Designing a minibinder for peptide deformylase

The target is peptide deformylase from the Parcubacteria group.

Target sequence: MSSIKTEKTKKAKILPVIIHPNPILRRLSEEILLTELKEPEFQQLLLDIEETMLKKDGAGLAAPQIGKNIRLFVLALEKKTLFCLNPQITKRSWAKAVEEEGCLSVLNKKGEIIYAPVERCRRVNFMYWDEKGEKKKIAATDMLARVIQHELDHLDGVLFIDKIVAAEK

Starting binder sequence: MSEELRRAIAGFADAARRLEAVDDDDNEAESEAFRDYRRYHDAILALGYTVQPEEDENNPEKEYLVVRDRETQEVVFRMEL

Predicted structure:
Amino acid sequence: MSSIKTEKTKKAKILPVIIHPNPILRRLSEEILLTELKEPEFQQLLLDIEETMLKKDGAGLAAPQIGKNIRLFVLALEKKTLFCLNPQITKRSWAKAVEEEGCLSVLNKKGEIIYAPVERCRRVNFMYWDEKGEKKKIAATDMLARVIQHELDHLDGVLFIDKIVAAEK
Amino acid sequence: MSEELRRAIAGFADAARRLEAVDDDDNEAESEAFRDYRRYHDAILALGYTVQPEEDENNPEKEYLVVRDRETQEVVFRMEL
């Protein structure tokens, strides 16, 4: 006798955030088989990555940052969390902007987040599967586009420190 | 540029074009295009590069593939889609 309700009442956990230069952050993340959405352990992972992002006050969080090299990240958008499975950017604007970025996985010696200017595309067309296995498409701009590019880079083993530029005037 | 990288870039370009052209209602064709897109993206990444389709400066309807060194982010190759 198995109860789906038991899994739904389990409390979300705040997971340890993996810190650079841990090699987990440099691995290519693997695609998710959407049939995994039915697994209780995967559902627990979705709760935990969301709670970790929210508790750490992150704009987004990628699965490698909690030790899972799978193609998943989450975004804090308005009053909800977007769960982005197998995400892809399908179009990028020529227009770019330089803005400050930080990452929960990149700290100075005192354990504080390092911030630095990074150049990103201003607009992206973004496609993903959500936590229900439904395909979604978003045309994102400015801050949302920046966060999407930042989180997607994590899935490819790229950190924002690889892309630091000189500050804009 | 190595022949292996060149072939992977060509495969990615083909997949990107197919993905843009596919009918939203043709799930099988779309899935095949995504599978190839990911396959060649990952192959390019394994060779030490990133690949991204980007709009042309003057014509947003026109796109280029931009290949960068993964660590330095220098553009090493560029082609029209």

All structures and binding effects here come from computation rather than measurement.

Round 1. Is the R38E variant predicted to bind worse than the parent sequence?

Result: Yes, far worse. In the parent, R38 on binder helix 2 lies against target E31 and R71, forming a salt bridge with E31. The variant cannot be placed reliably on the target. Glutamate might suit R71, but it would face a like charge in E31, which probably matters more. R38 stays.

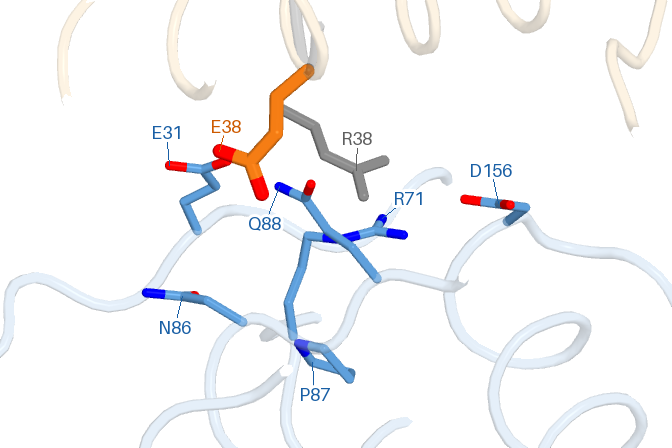
R38E overlaid on the parent's pose near target E31, R71 and Q88, with the old side chain gray, the new one orange and target residues blue. Each close-up shows one of several predicted models, with close polar atoms joined by dashes; some don't hold up in repeat predictions, and the text doesn't count them.

Round 2. What does N27H do to predicted affinity for the target?

Result: It leaves it about the same. Neither asparagine nor histidine at this helix 2 position holds a steady contact with the target, which may explain the indifference. Binder E30 loses its packing against target K135 at little apparent cost. The mutation is not kept.

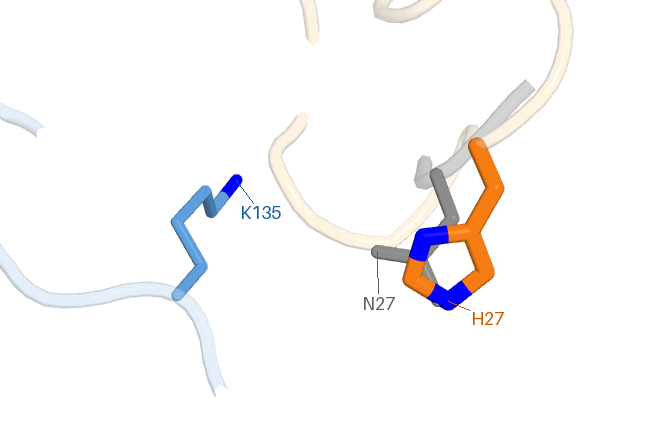
N27H, shown with target K135.

Round 3. Is the H41Y variant predicted to be better, worse or the same as the parent sequence for binding?

Result: Far better. H41 on binder helix 2 hydrogen-bonds to target D156. Tyrosine preserves that bond and also rests against target Q88 and D156, so its larger ring probably fills the site more fully. Nearby, binder Y37 gains contact with target T90, and binder R38 with target Q88, although binder D42 leaves target L28 and sits near the like charge of target E31. H41Y enters the parent sequence.

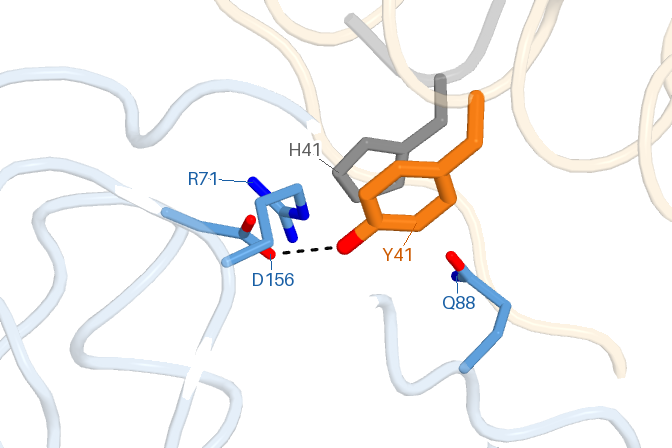
H41Y, shown with target R71, Q88 and D156.

Round 4. How would you characterise the impact of Q52E on the modelled bound state?

Result: It is predicted to be greatly destabilised. Q52 on binder strand 1 lies against target R92. An acid might seem a natural partner for arginine, yet the variant has no dependable binding pose, and the contacts do not explain why. Q52 stays.

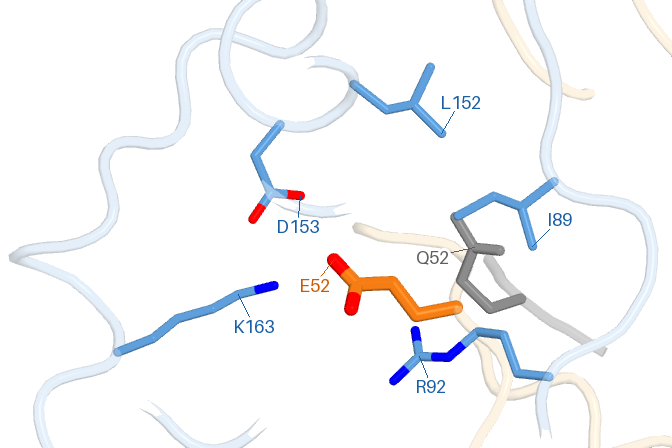
Q52E overlaid on the parent's pose near target I89, R92, L152 and D153.

Round 5. Which direction does predicted binding move with E30I and R70L together?

Result: Sharply downward. E30 on binder helix 2 forms salt bridges with target K135 and K137. Binder R70, in a loop, hydrogen-bonds to the backbone of target R26 and D156 and leans on target L28. Hydrocarbon side chains cannot supply those polar interactions, which may be why no convincing complex emerges. The loss cannot be assigned to either mutation alone, and both are dropped.

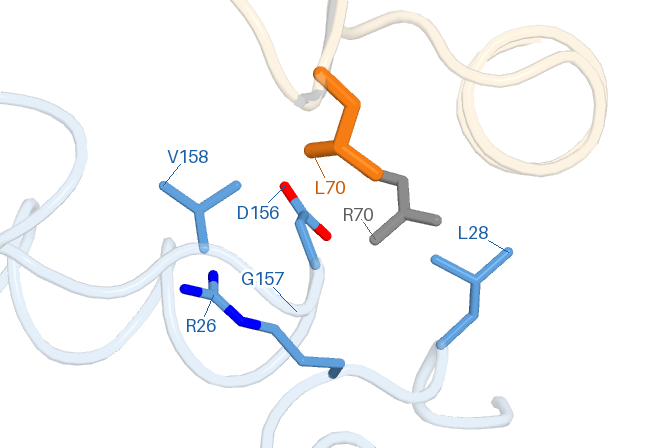
R70L overlaid on the parent's pose near target R26, L28 and D156.

Round 6. Is the variant with Y41H and R70V predicted to bind worse than the parent sequence?

Result: Yes, far worse, and its position on the target is uncertain. It gives up the tyrosine that lies against target Q88 and D156, along with the arginine that reaches the target backbone at R26 and D156. Histidine is smaller than tyrosine and valine has no side-chain hydrogen-bond donor, so both mutations may contribute. Neither is kept.

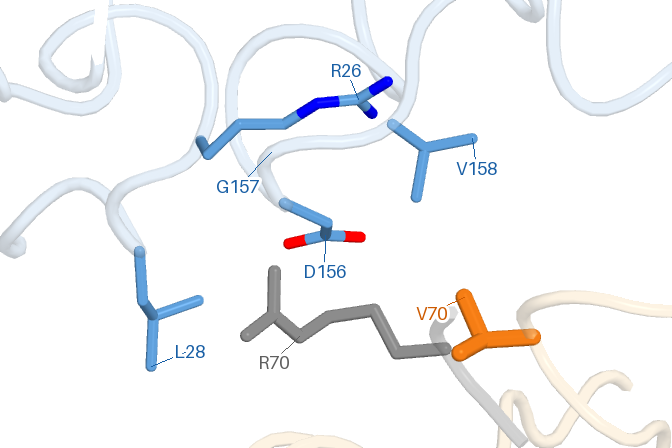
R70V, shown with target R26, L28 and D156.

Round 7. What does Q52L do to predicted affinity?

Result: It reduces it. Leucine lies against target R92 as glutamine does. Neighbouring binder E54, however, leaves R92 for target W94 and a salt bridge with target K96, while the backbone of binder P60 gains a hydrogen bond to target K91. These exchanges give no clear cause, though a polar amide may suit R92 better than a hydrocarbon. The parent sequence is unchanged.

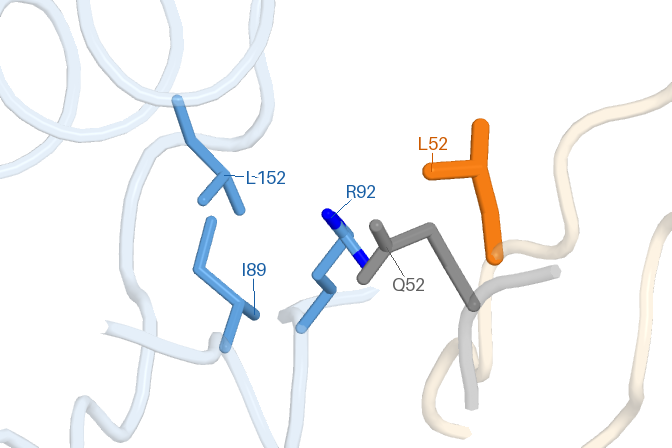
Q52L, shown with target I89, R92 and L152.

Round 8. Is the E63A variant expected to bind better, worse or the same as the parent sequence?

Result: Better. E63 on binder strand 2 contacts target K91 and forms a salt bridge with it, whereas alanine makes no lasting target contact. On binder helix 1, E20 now pairs with K91 and L19 meets target T90. Removing the glutamate may free the lysine for a partner that brings helix 1 into the interface. E63A is carried forward.

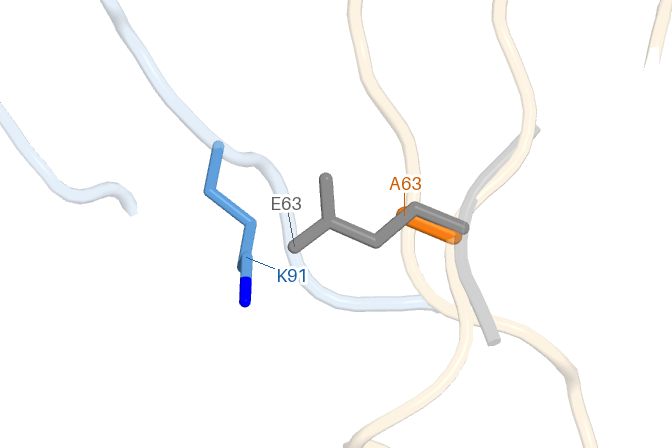
E63A, shown with target K91.

Round 9. How would you characterise the impact of Y41S and D56E on the modelled bound state?

Result: It is predicted to be strongly destabilised. Serine keeps neither the tyrosine's packing against target Q88 and D156 nor its hydrogen bond to D156. Binder loop position 56 only grazes target W94 with either acid. The lost ring is thus the likelier cause, although the pair does not isolate it. Both mutations are dropped.

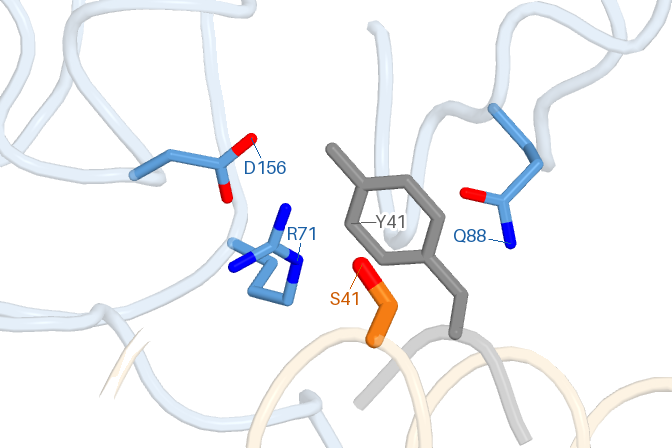
Y41S, shown with target R71, Q88 and D156.

Round 10. Which direction does predicted binding move with P60M and Q73V?

Result: Downward. Both positions lie in binder loops. P60 brushes target K91, and methionine adds only a glancing contact with target R123. Q73 rests on target K163, while valine meets both K163 and target D162. Hydrophobic side chains may be a poor match for these charged surroundings, but the two effects cannot be separated. Neither mutation is kept.

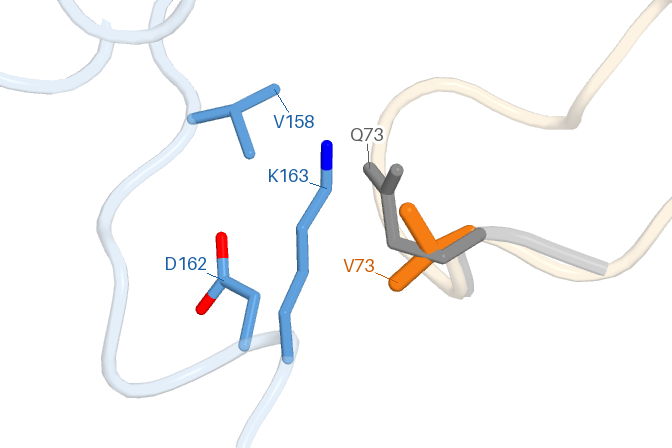
Q73V, shown with target V158, D162 and K163.

Round 11. With E63A now in place, is the Q52E variant predicted to bind worse than the parent sequence?

Result: Yes, far worse, again without a reliable pose. In this parent, binder Q52 both touches target R92 and hydrogen-bonds to it. Glutamate has nearly the same shape, so its charge or its lack of an amide donor is the likely problem. Together with the leucine result, this suggests a site that favors a neutral, polar side chain. Q52 stays.

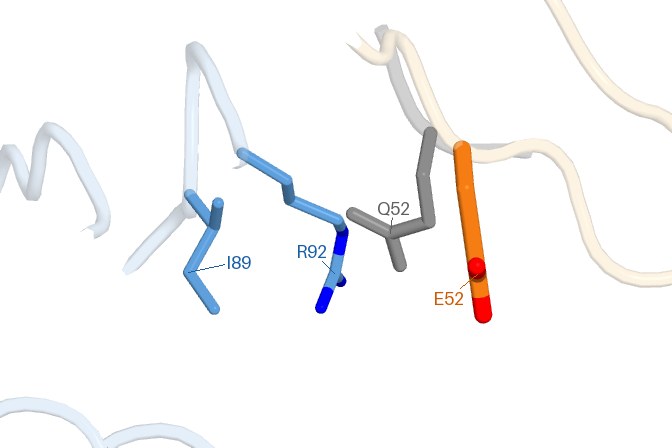
Q52E, shown with target I89 and R92.

Round 12. What does Y41H alone do to predicted affinity?

Result: It reduces it greatly. Histidine retains the hydrogen bond to target D156 but loses the packing against target Q88 and D156, and binder L19 also parts from target T90. The hydrogen bond alone therefore seems insufficient, with tyrosine's advantage probably coming from the fit of its ring. Y41 stays.

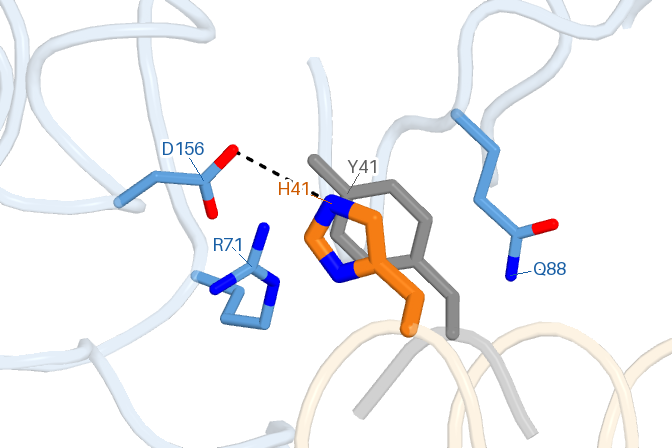
Y41H, shown with target R71, Q88 and D156.

Round 13. Is the S31V variant predicted to be better, worse or the same as the parent sequence for binding?

Result: Worse. S31 on binder helix 2 hydrogen-bonds to target K135. Valine trades that bond for packing against K135 and target W129, and the backbone of binder N27 also loses its bond to K135. The lysine appears to prefer a polar partner over added hydrophobic contact. The mutation is dropped.

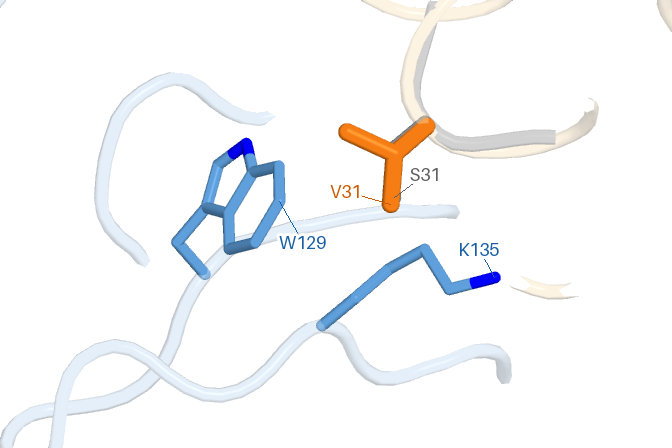
S31V, shown with target W129 and K135.

Round 14. How would you characterise the impact of F34W on the modelled bound state?

Result: It is predicted to be much less stable. F34 on binder helix 2 nestles against target Q88, M127 and W129. Tryptophan keeps Q88 and M127 but exchanges W129 for target T90, while binder L19 loses contact with T90 and M127. The bulkier ring probably fits the patch less well and crowds out L19. F34 stays.

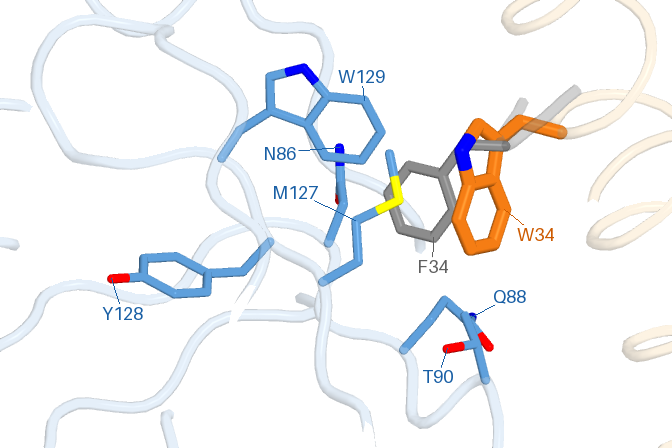
F34W, shown with target Q88, T90, M127 and W129.

Round 15. Which direction does predicted binding move with S31D and D42W?

Result: Upward. Both lie on binder helix 2. Aspartate at position 31 turns serine's hydrogen bond with target K135 into a salt bridge. At position 42, an acid close to target E31 gives way to a tryptophan that only skims target S29 and E30. Binder R38 gains packing against target E31 and W129 and is no longer close to target R71, although binder N27 loses its bonds to K135. Better charge matching plausibly explains the gain, but neither mutation can be credited alone. Both are kept.

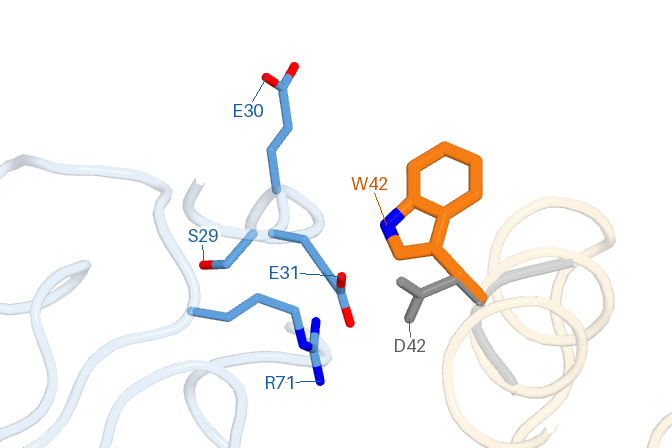
D42W, shown with target S29, E30, E31 and R71.

The best design overall carries S31D, H41Y, D42W and E63A. It is predicted to bind far better than the starting design, with a confidently modelled interface.

Final binder sequence: MSEELRRAIAGFADAARRLEAVDDDDNEAEDEAFRDYRRYYWAILALGYTVQPEEDENNPEKAYLVVRDRETQEVVFRMEL

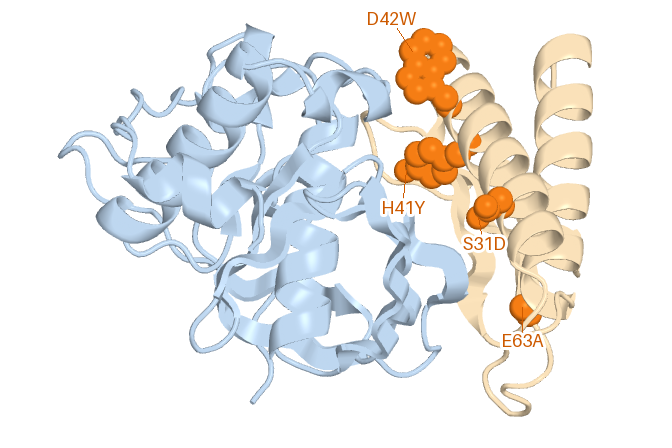
The final complex, with the target pale blue, the binder pale orange and the side chains that differ from the start as orange spheres.

The predictions favor an interface carried by binder helix 2 and strand 1. On the helix, position 41 does best with tyrosine, which combines packing against target Q88 and D156 with a hydrogen bond, and position 34 with phenylalanine against target Q88, M127 and W129. Complementary charges surround these rings: binder R38 pairs with target E31, and acids at binder positions 30 and 31 face the target's K135 and K137 patch.

On the strand, the predictions favor neutral, polar glutamine at position 52 beside target R92. Binder P53 and E55 bond backbone to backbone with R92, and binder Y37 on the helix bonds to the backbone of target I89, though these positions are untested. Binder R70 also grips the target backbone, but its importance is inferred only from paired mutations. Alanine at binder position 63 appears to let helix 1 engage target T90 and K91.

The predictions disfavor a smaller side chain at binder position 41, tryptophan at 34, glutamate at 38 or 52, and hydrophobic replacements for the polar side chains that meet the target's charges or backbone.